Scientist: The target is a bacterial DUF1801 domain-containing protein, or possibly one domain of it: MGGSVLSAKRKTDSDADAFLHALKHERKEEIEAVRAIIRAADQKLVERIKWNAPSYGYDDDRITFRLHPKNVVHLVFHRGAKKRTDSFTFEDETGLLDWLAGDRAVVKFDDMQDVRGKKTKLAKLVARWMKATN

The starting nanobody is: QVQLVESGGGVVQAGGSLRLSCAASGSISSDDDMAWYRQAPGNVRRLVAAITVADNYPNYEDSVRGRFTISRDNAENTVSLQMNSLKPEDTAIYYCNVGLEGLIPYGNPDSWGQGTQVTVSS

Folding the sequences together gives this model.
């Protein structure tokens, strides 16, 4: 079986279906479940591949998977590429965020049960984050 | 705060090799990544290669894949960039950075050092 569809250079380099199909990862079912929750939470999100992970935003990214090591499924919530000098605060009513900095936080998923248990809260968080950061 | 010192730059003929080194002082978390960026004259600083602290997983910009190798020495808090088959378009100031999880494509603005110049002559 010669080169994959990915090696044939699809029209866009952000084809997440092809990326996830080829990905060697222990928790691919969890990744797909989280992806489905994100996409259902905000139909306007653009999905693209950024540095070995799916990433989501309008013009630039706000929510990016972290999938390393090969058993890790994390979401990084952030404010994108542009350096900002404003005062940013966000009240996380869901309790899902583990803050790394004032404008960056992580949601972690241990297994499929954890993904399912966090579904409603994650959907709310995605909507709130996109509203707060755009 | 993490202080970063880049070294190993220089002038080299096209097709040659250089090895860059970056020494970090201060604490680096397993949630961090370390990375190399470059800035050519008149251009923005762009990510070249990154490596995860947790499991030393490397990633590369397409234009350097297969030519450059990023590596890390856990005991020494150093990250290195082996650059082979150098081309004139690799000419730039190279910077290392310690990025918070998810910011590696953009760089951590609080961690930039002075950089090290790489010049590749034809």
């Amino acid at each position: 079986m010669g080169g994959s569809v990915l090696s044939a250079k699809r029209k866009t380099d952000s084809d997440a279906d092809a990326f996830l199909h080829a990905l060697k990862h222990e928790r691919k079912e969890e990744i797909e479940a989280v992806r489905a929750i994100i996409r259902a939470a905000d139909q306007k999100l653009v999905e693209r591949i950024k540095w070995n992970a799916p990433s989501y935003g309008y013009d630039d990214d706000r929510i990016t998977f972290r999938l390393h090591p090969k058993n890790v499924v994390h979401l990084v919530f952030h404010r994108g590429a542009k350096k900002r000098t404003d005062s940013f605060t966000f009240e996380d009513e869901t309790g899902l965020l583990d803050w790394l900095a004032g404008d960056r936080a992580v949601v972690k998923f241990d297994d499929m049960q954890d993904v399912r248990g966090k579904k409603t809260k994650l959907a709310k968080l995605v909507a709130r984050w996109m509203k707060a950061t755009n | 705060q993490v202080q970063l010192v880049e070294s190993g730059g220089g002038v080299v003929q096209a097709g040659g090799s250089l090895r860059l080194s970056c020494a970090a002082s201060g604490s680096i978390s397993s949630d961090d990544d370390m990375a190399w960026y470059r800035q050519a004259p008149g251009n923005v600083r762009r990510l070249v290669a990154a490596i995860t602290v947790a499991d030393n997983y490397p990633n590369y910009e397409d234009s350097v894949r297969g030519r450059f190798t990023i590596s890390r020495d856990n005991a020494e808090n150093t990250v290195s960039l082996q650059m082979n088959s150098l081309k004139p378009e690799d000419t730039a100031i190279y910077y290392c950075n310690v990025g918070l999880e998810g910011l590696i494509p953009y760089g951590n603005p609080d961690s930039w050092g002075q950089g090290t110049q790489v010049t590749v002559s034809s």

Where is the site?

Colleague: It spans target strand residues such as Lys50, Arg66, Val76, Leu100 and Arg104, and loop residues such as Trp51, His68, Pro69 and His78, mixing positive charges with nonpolar surfaces. Numbering runs sequentially along each chain, without an antibody scheme. All structures and outcomes here are a model's predictions, plausible but unverified by measurement.

Scientist: Each step modifies the template, the best design so far. What does Asp55→Phe do in CDR2?

Colleague: The design is less likely to bind, by the model. An aromatic ring replaces an acid, but neither version has a reliable pose, so contacts cannot say why.

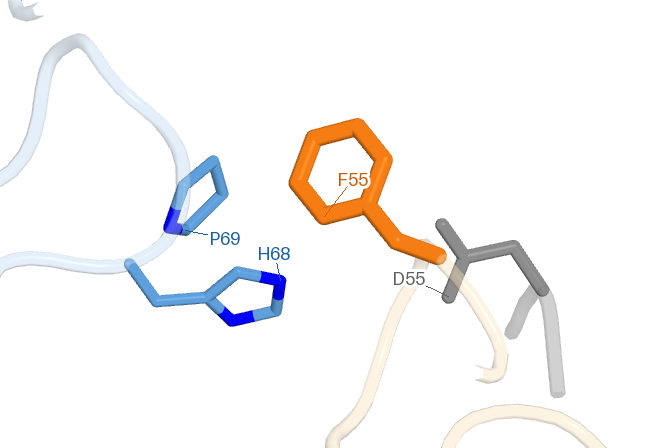
Binder Asp55→Phe near target His68 and Pro69, with the old side chain gray, the new one orange and target residues blue. Each close-up shows one of several predicted models, with close polar atoms joined by dashes; the text follows the consensus of the predictions, so the two can differ.

Scientist: And Tyr57→Lys + Glu101→Pro, in CDR2 and CDR3?

Colleague: The modelled interface deteriorates. The pair adds positive charge and stiffens CDR3, but the pose remains too uncertain to blame either change.

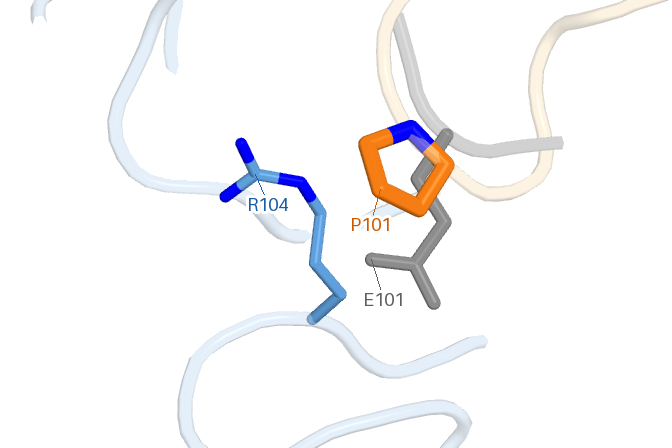
Binder Glu101→Pro near target Arg104.

Scientist: What about Tyr57→Asn + Pro105→Ala, in the same loops?

Colleague: Binding becomes less likely in the model. Removing an aromatic ring and a proline's constraint still leaves no dependable contacts to interpret.

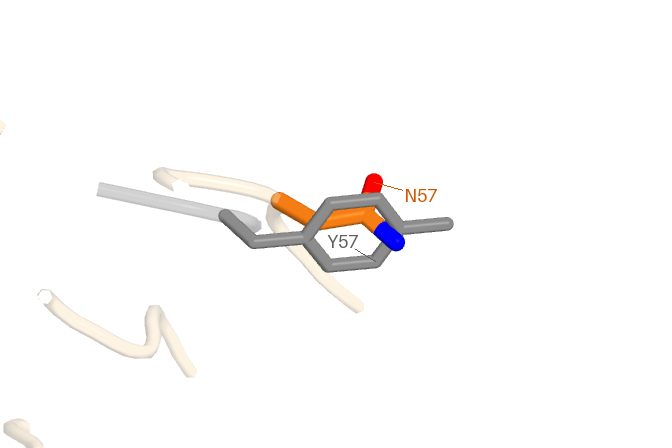
Binder Tyr57→Asn, with no target residue close enough to draw.

Scientist: Suppose both substitutions are in CDR2: Asp55→Asn + Tyr57→Leu.

Colleague: The modelled interface worsens, again without a settled pose. Every replacement of the binder's Asp55 or Tyr57 so far has lost, though Tyr57 never changes alone. The starting sequence remains the template.

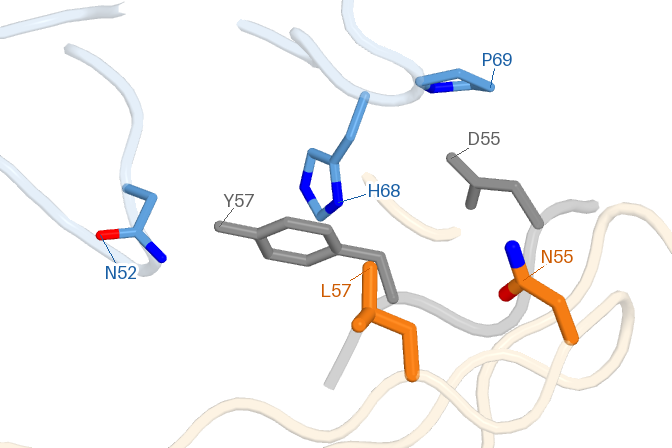
Binder Asp55→Asn + Tyr57→Leu near target Asn52, His68 and Pro69.

Scientist: How about Asp31→Gln in CDR1 + Pro105→Glu in CDR3?

Colleague: The modelled interface improves, and this becomes the template. A defined pose emerges: the backbone of binder Gln31 hydrogen-bonds to target Arg66, and binder Glu105 rests against target Lys50. An acid beside a lysine is a sensible match, but the credit belongs to the pair.

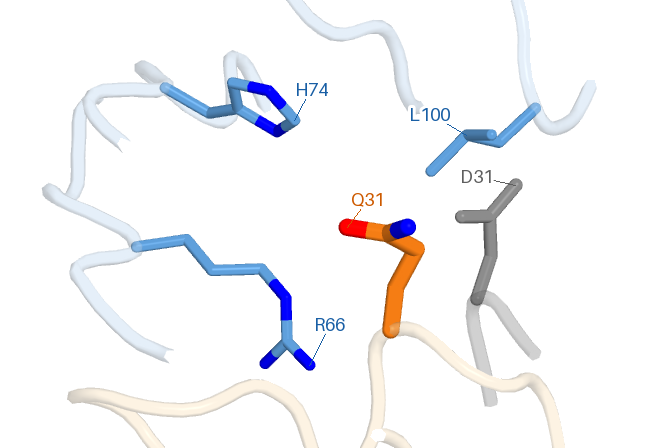
Binder Asp31→Gln near target Arg66, His74 and Leu100.

Scientist: What happens with Gln31→Asp + Asn108→Asp?

Colleague: This is far less likely to bind, by the model. The pose becomes uncertain, and the hydrogen bond to target Arg66 no longer holds reliably. Binder Asn108, in CDR3, has no lasting target contact in the template, which points toward the reversal at 31, though the added charge at 108 could also matter.

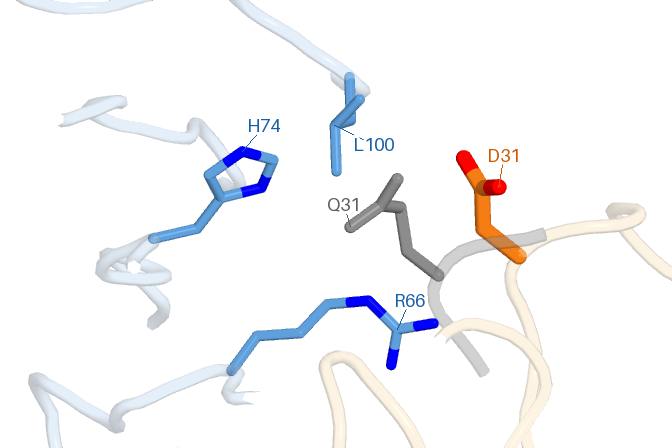
Binder Gln31→Asp near target Arg66, His74 and Leu100.

Scientist: And Gln31→Ile + Glu105→Pro?

Colleague: The modelled interface deteriorates. Neither new residue holds on to the target, so the contacts with its Arg66 and Lys50 go. The binder shifts: its Tyr57 and Tyr106 meet target Asn52 and Gly80, while its Leu103 and Pro109 leave target His78 and Ala81. The polar pair seems to position the loops better.

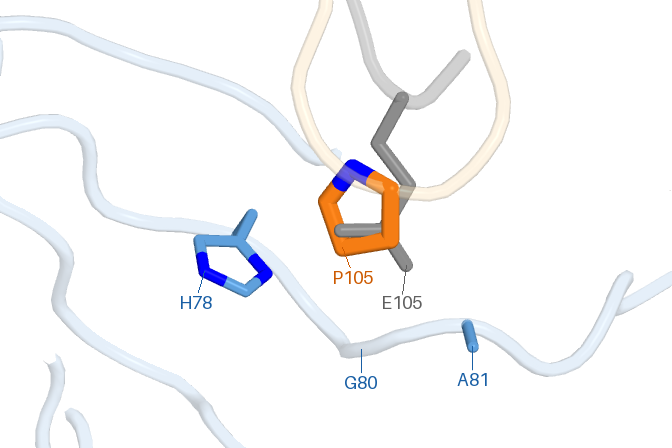
Binder Glu105→Pro with target His78, Gly80 and Ala81.

Scientist: What does Asp33→Glu do in CDR1?

Colleague: It makes binding less likely, by the model. Binder Asp33 only grazes target Arg66, and with glutamate the pose is no longer dependable. The charge is unchanged, so the extra length may be what fits poorly.

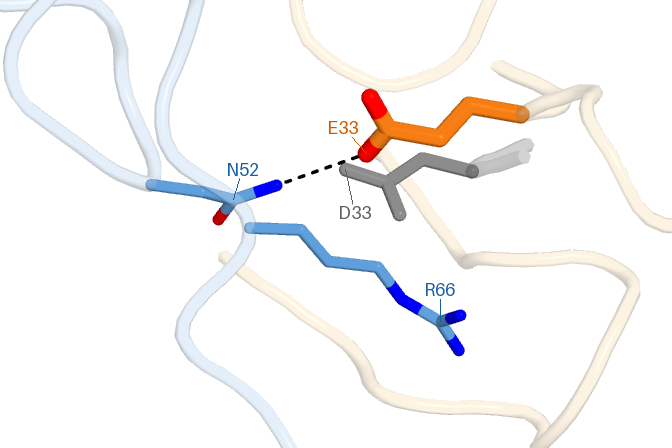
Binder Asp33→Glu near target Asn52 and Arg66.

Scientist: How does Asp55→Ser + Ile104→Leu fare?

Colleague: The modelled interface deteriorates sharply. In the template, binder Asp55 brushes target His68 and Pro69, and Ile104, in CDR3, lies against target Trp51. The variant has no clear pose. Losing the acid or moving the side chain's branch point could each be responsible.

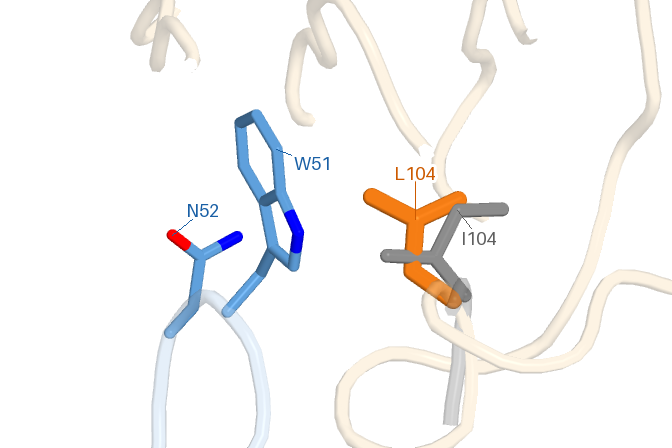
Binder Ile104→Leu near target Trp51 and Asn52.

Scientist: What about Glu101→Gln in CDR3?

Colleague: The design is more likely to bind, by the model, and becomes the template. Binder Glu101 only skims target Arg66, whereas glutamine settles against target Val76 and Leu100. A neutral amide is probably easier to bury beside these nonpolar residues than a charged acid. Elsewhere, binder Asp55 gains a hydrogen bond to target His68 and Glu105 forms a salt bridge with target Lys50, although binder Pro109 leaves target Ala81.

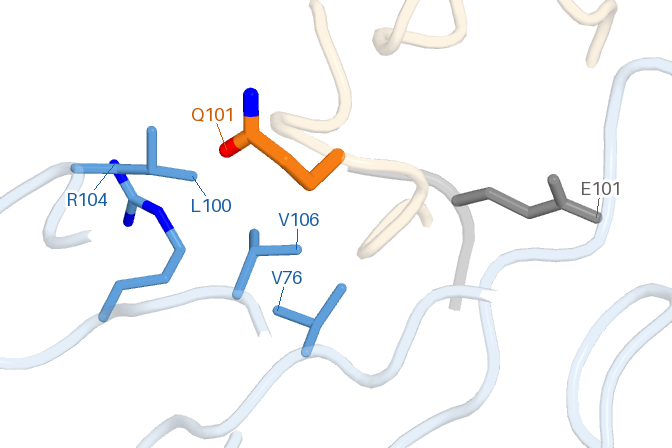
Binder Glu101→Gln near target Val76, Leu100, Arg104 and Val106.

Scientist: And Ala54→Phe in CDR2 + Leu100→Phe in CDR3?

Colleague: Binding is much less likely in the model. The template's Ala54 sits against target Pro69, and its Leu100 against target Arg104. With two phenylalanines, no reliable pose remains. Crowding is a plausible cause, at either position or both.

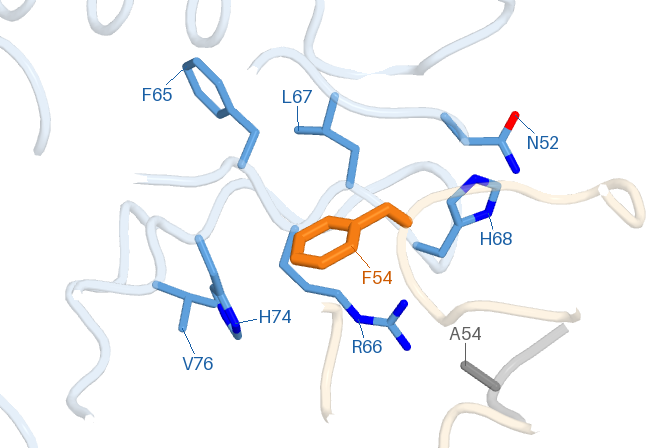
Binder Ala54→Phe near target Asn52, Arg66, His68 and His74.

Scientist: What about the binder's Leu100→Tyr alone?

Colleague: The modelled interface worsens. Tyrosine lies against target Arg104 just as leucine does, so the contacts leave the loss unexplained. Both aromatic variants fare worse, suggesting that leucine's shape suits this spot better.

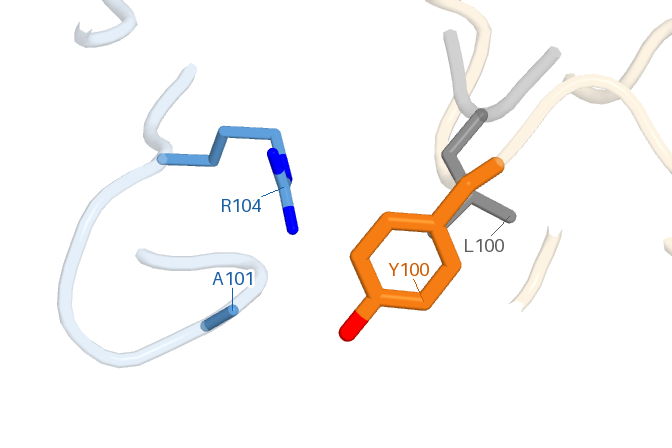
Binder Leu100→Tyr near target Ala101 and Arg104.

Scientist: What comes of Ser30→Asp + Asp32→Tyr in CDR1?

Colleague: The modelled interface improves greatly, and both substitutions join the template. Binder Ser30 and Asp32 each make only glancing contact with target Arg66. Now Asp30 hydrogen-bonds to it through the backbone, while Tyr32 has no persistent target contact.

Other residues gain too: binder Gln31 meets target Leu100, binder Leu100 reaches target Val76, and binder Gln101 hydrogen-bonds to the backbone of target Trp51. Moving the acid along CDR1 may help both loops seat, but the two substitutions cannot be separated.

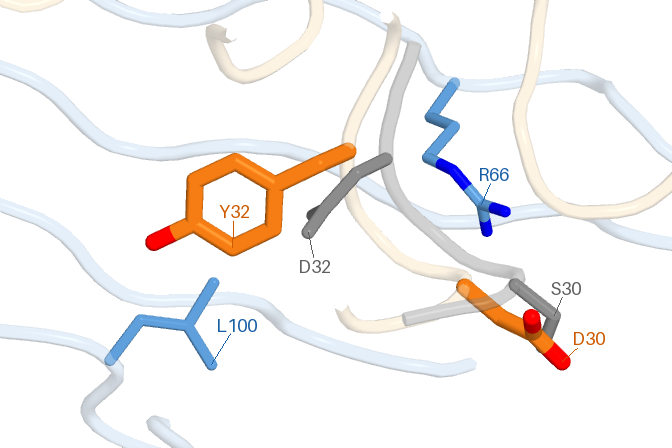
Binder Ser30→Asp + Asp32→Tyr near target Arg66 and Leu100.

Scientist: And Gly102→Phe + Glu105→Thr in CDR3?

Colleague: That is far less likely to bind, by the model. Binder Gly102 lightly touches target Thr64 and His78; phenylalanine instead presses against target Val76 and Arg104, with a backbone hydrogen bond to the latter. Binder Thr105 meets target Trp51, but the salt bridge to Lys50 is gone.

The pose shifts, and binder Asp33 gains a salt bridge with target Arg66. Meanwhile, binder Gln31, Ala50 and Thr52 lose target Leu100, Trp51 and His68, respectively. The new contacts apparently cannot make up for those displaced.

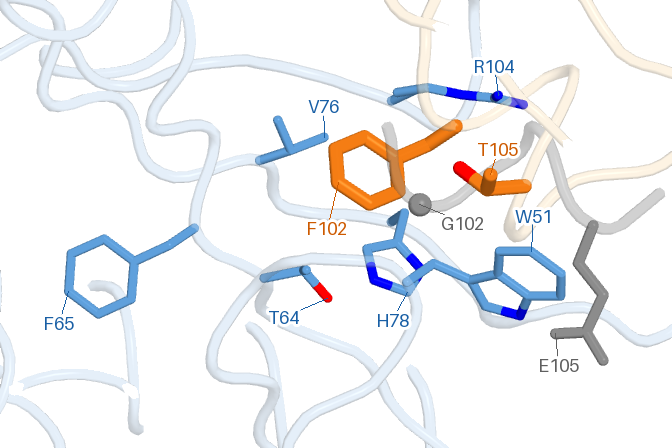
Binder Gly102→Phe + Glu105→Thr near target Trp51, Val76, His78 and Arg104.

Scientist: What about Gly102→Gln + Leu103→Tyr, also in CDR3?

Colleague: The modelled interface deteriorates badly. Binder Gln102 finds no stable partner. Leu103 nestles against target His78, Gly80 and Arg104, whereas tyrosine merely grazes target Ala81. Binder Ala50 and Tyr57 lose target Trp51 and Lys70, and Gln101 loses its hydrogen bond to Trp51. The loop may need glycine's small size and flexibility, though neither variant at 102 tests that alone.

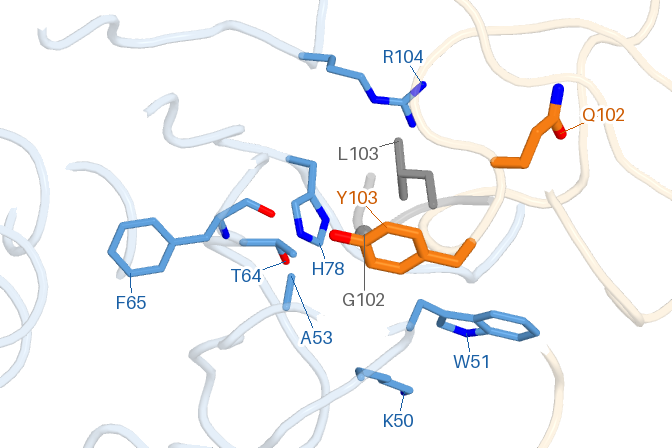
Binder Gly102→Gln + Leu103→Tyr near target Trp51, Thr64, His78 and Arg104.

Scientist: Which design comes out best overall?

Colleague: The one carrying Ser30→Asp + Asp31→Gln + Asp32→Tyr + Glu101→Gln + Pro105→Glu. By the model, it has a well-defined interface and is far more likely to bind than the start: QVQLVESGGGVVQAGGSLRLSCAASGSISDQYDMAWYRQAPGNVRRLVAAITVADNYPNYEDSVRGRFTISRDNAENTVSLQMNSLKPEDTAIYYCNVGLQGLIEYGNPDSWGQGTQVTVSS

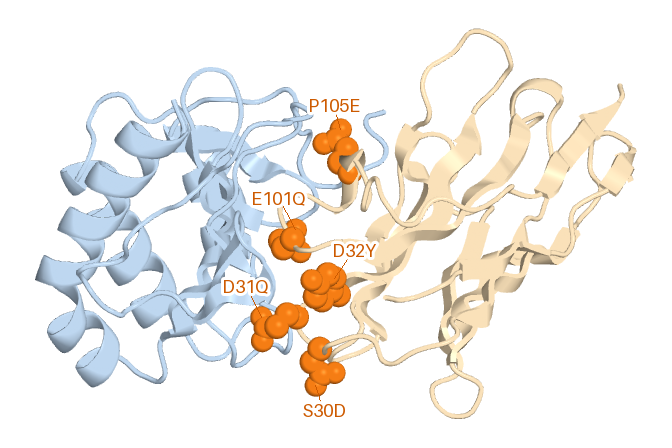
The final complex, with the target pale blue, the binder pale orange and side chains that differ from the start as orange spheres.

Scientist: So what does this target want from a binder?

Colleague: In CDR3, the predictions favor leucines at 100 and 103: the first covers target Val76, Leu100 and Arg104, the second His78, Gly80 and Arg104. Between them, they favor glycine at 102 and neutral Gln101, which in the final design hydrogen-bonds to the target's Trp51 backbone and lies against Ala53 and Arg66. Binder Glu105 supplies an acid for target Lys50, and Tyr106 covers target Ala81.

In CDR1, they favor Asp30 with Tyr32, giving a backbone hydrogen bond to target Arg66, and polar Gln31, which hydrogen-bonds to target His74. In CDR2, they favor small Ala54 against target Pro69, Asp55 hydrogen-bonded to His68, and aromatic Tyr57 against His68 and Lys70. Binder Ala50, Asn59 and framework Leu47 surround target Trp51.

The predictions discourage an acid at binder position 101, a longer one at 33, a ring at 100 and replacing Asp55. From paired substitutions only, they also caution against bulk at 54, 102 or 103, and against giving up Gln31, Tyr57, Ile104 or Glu105.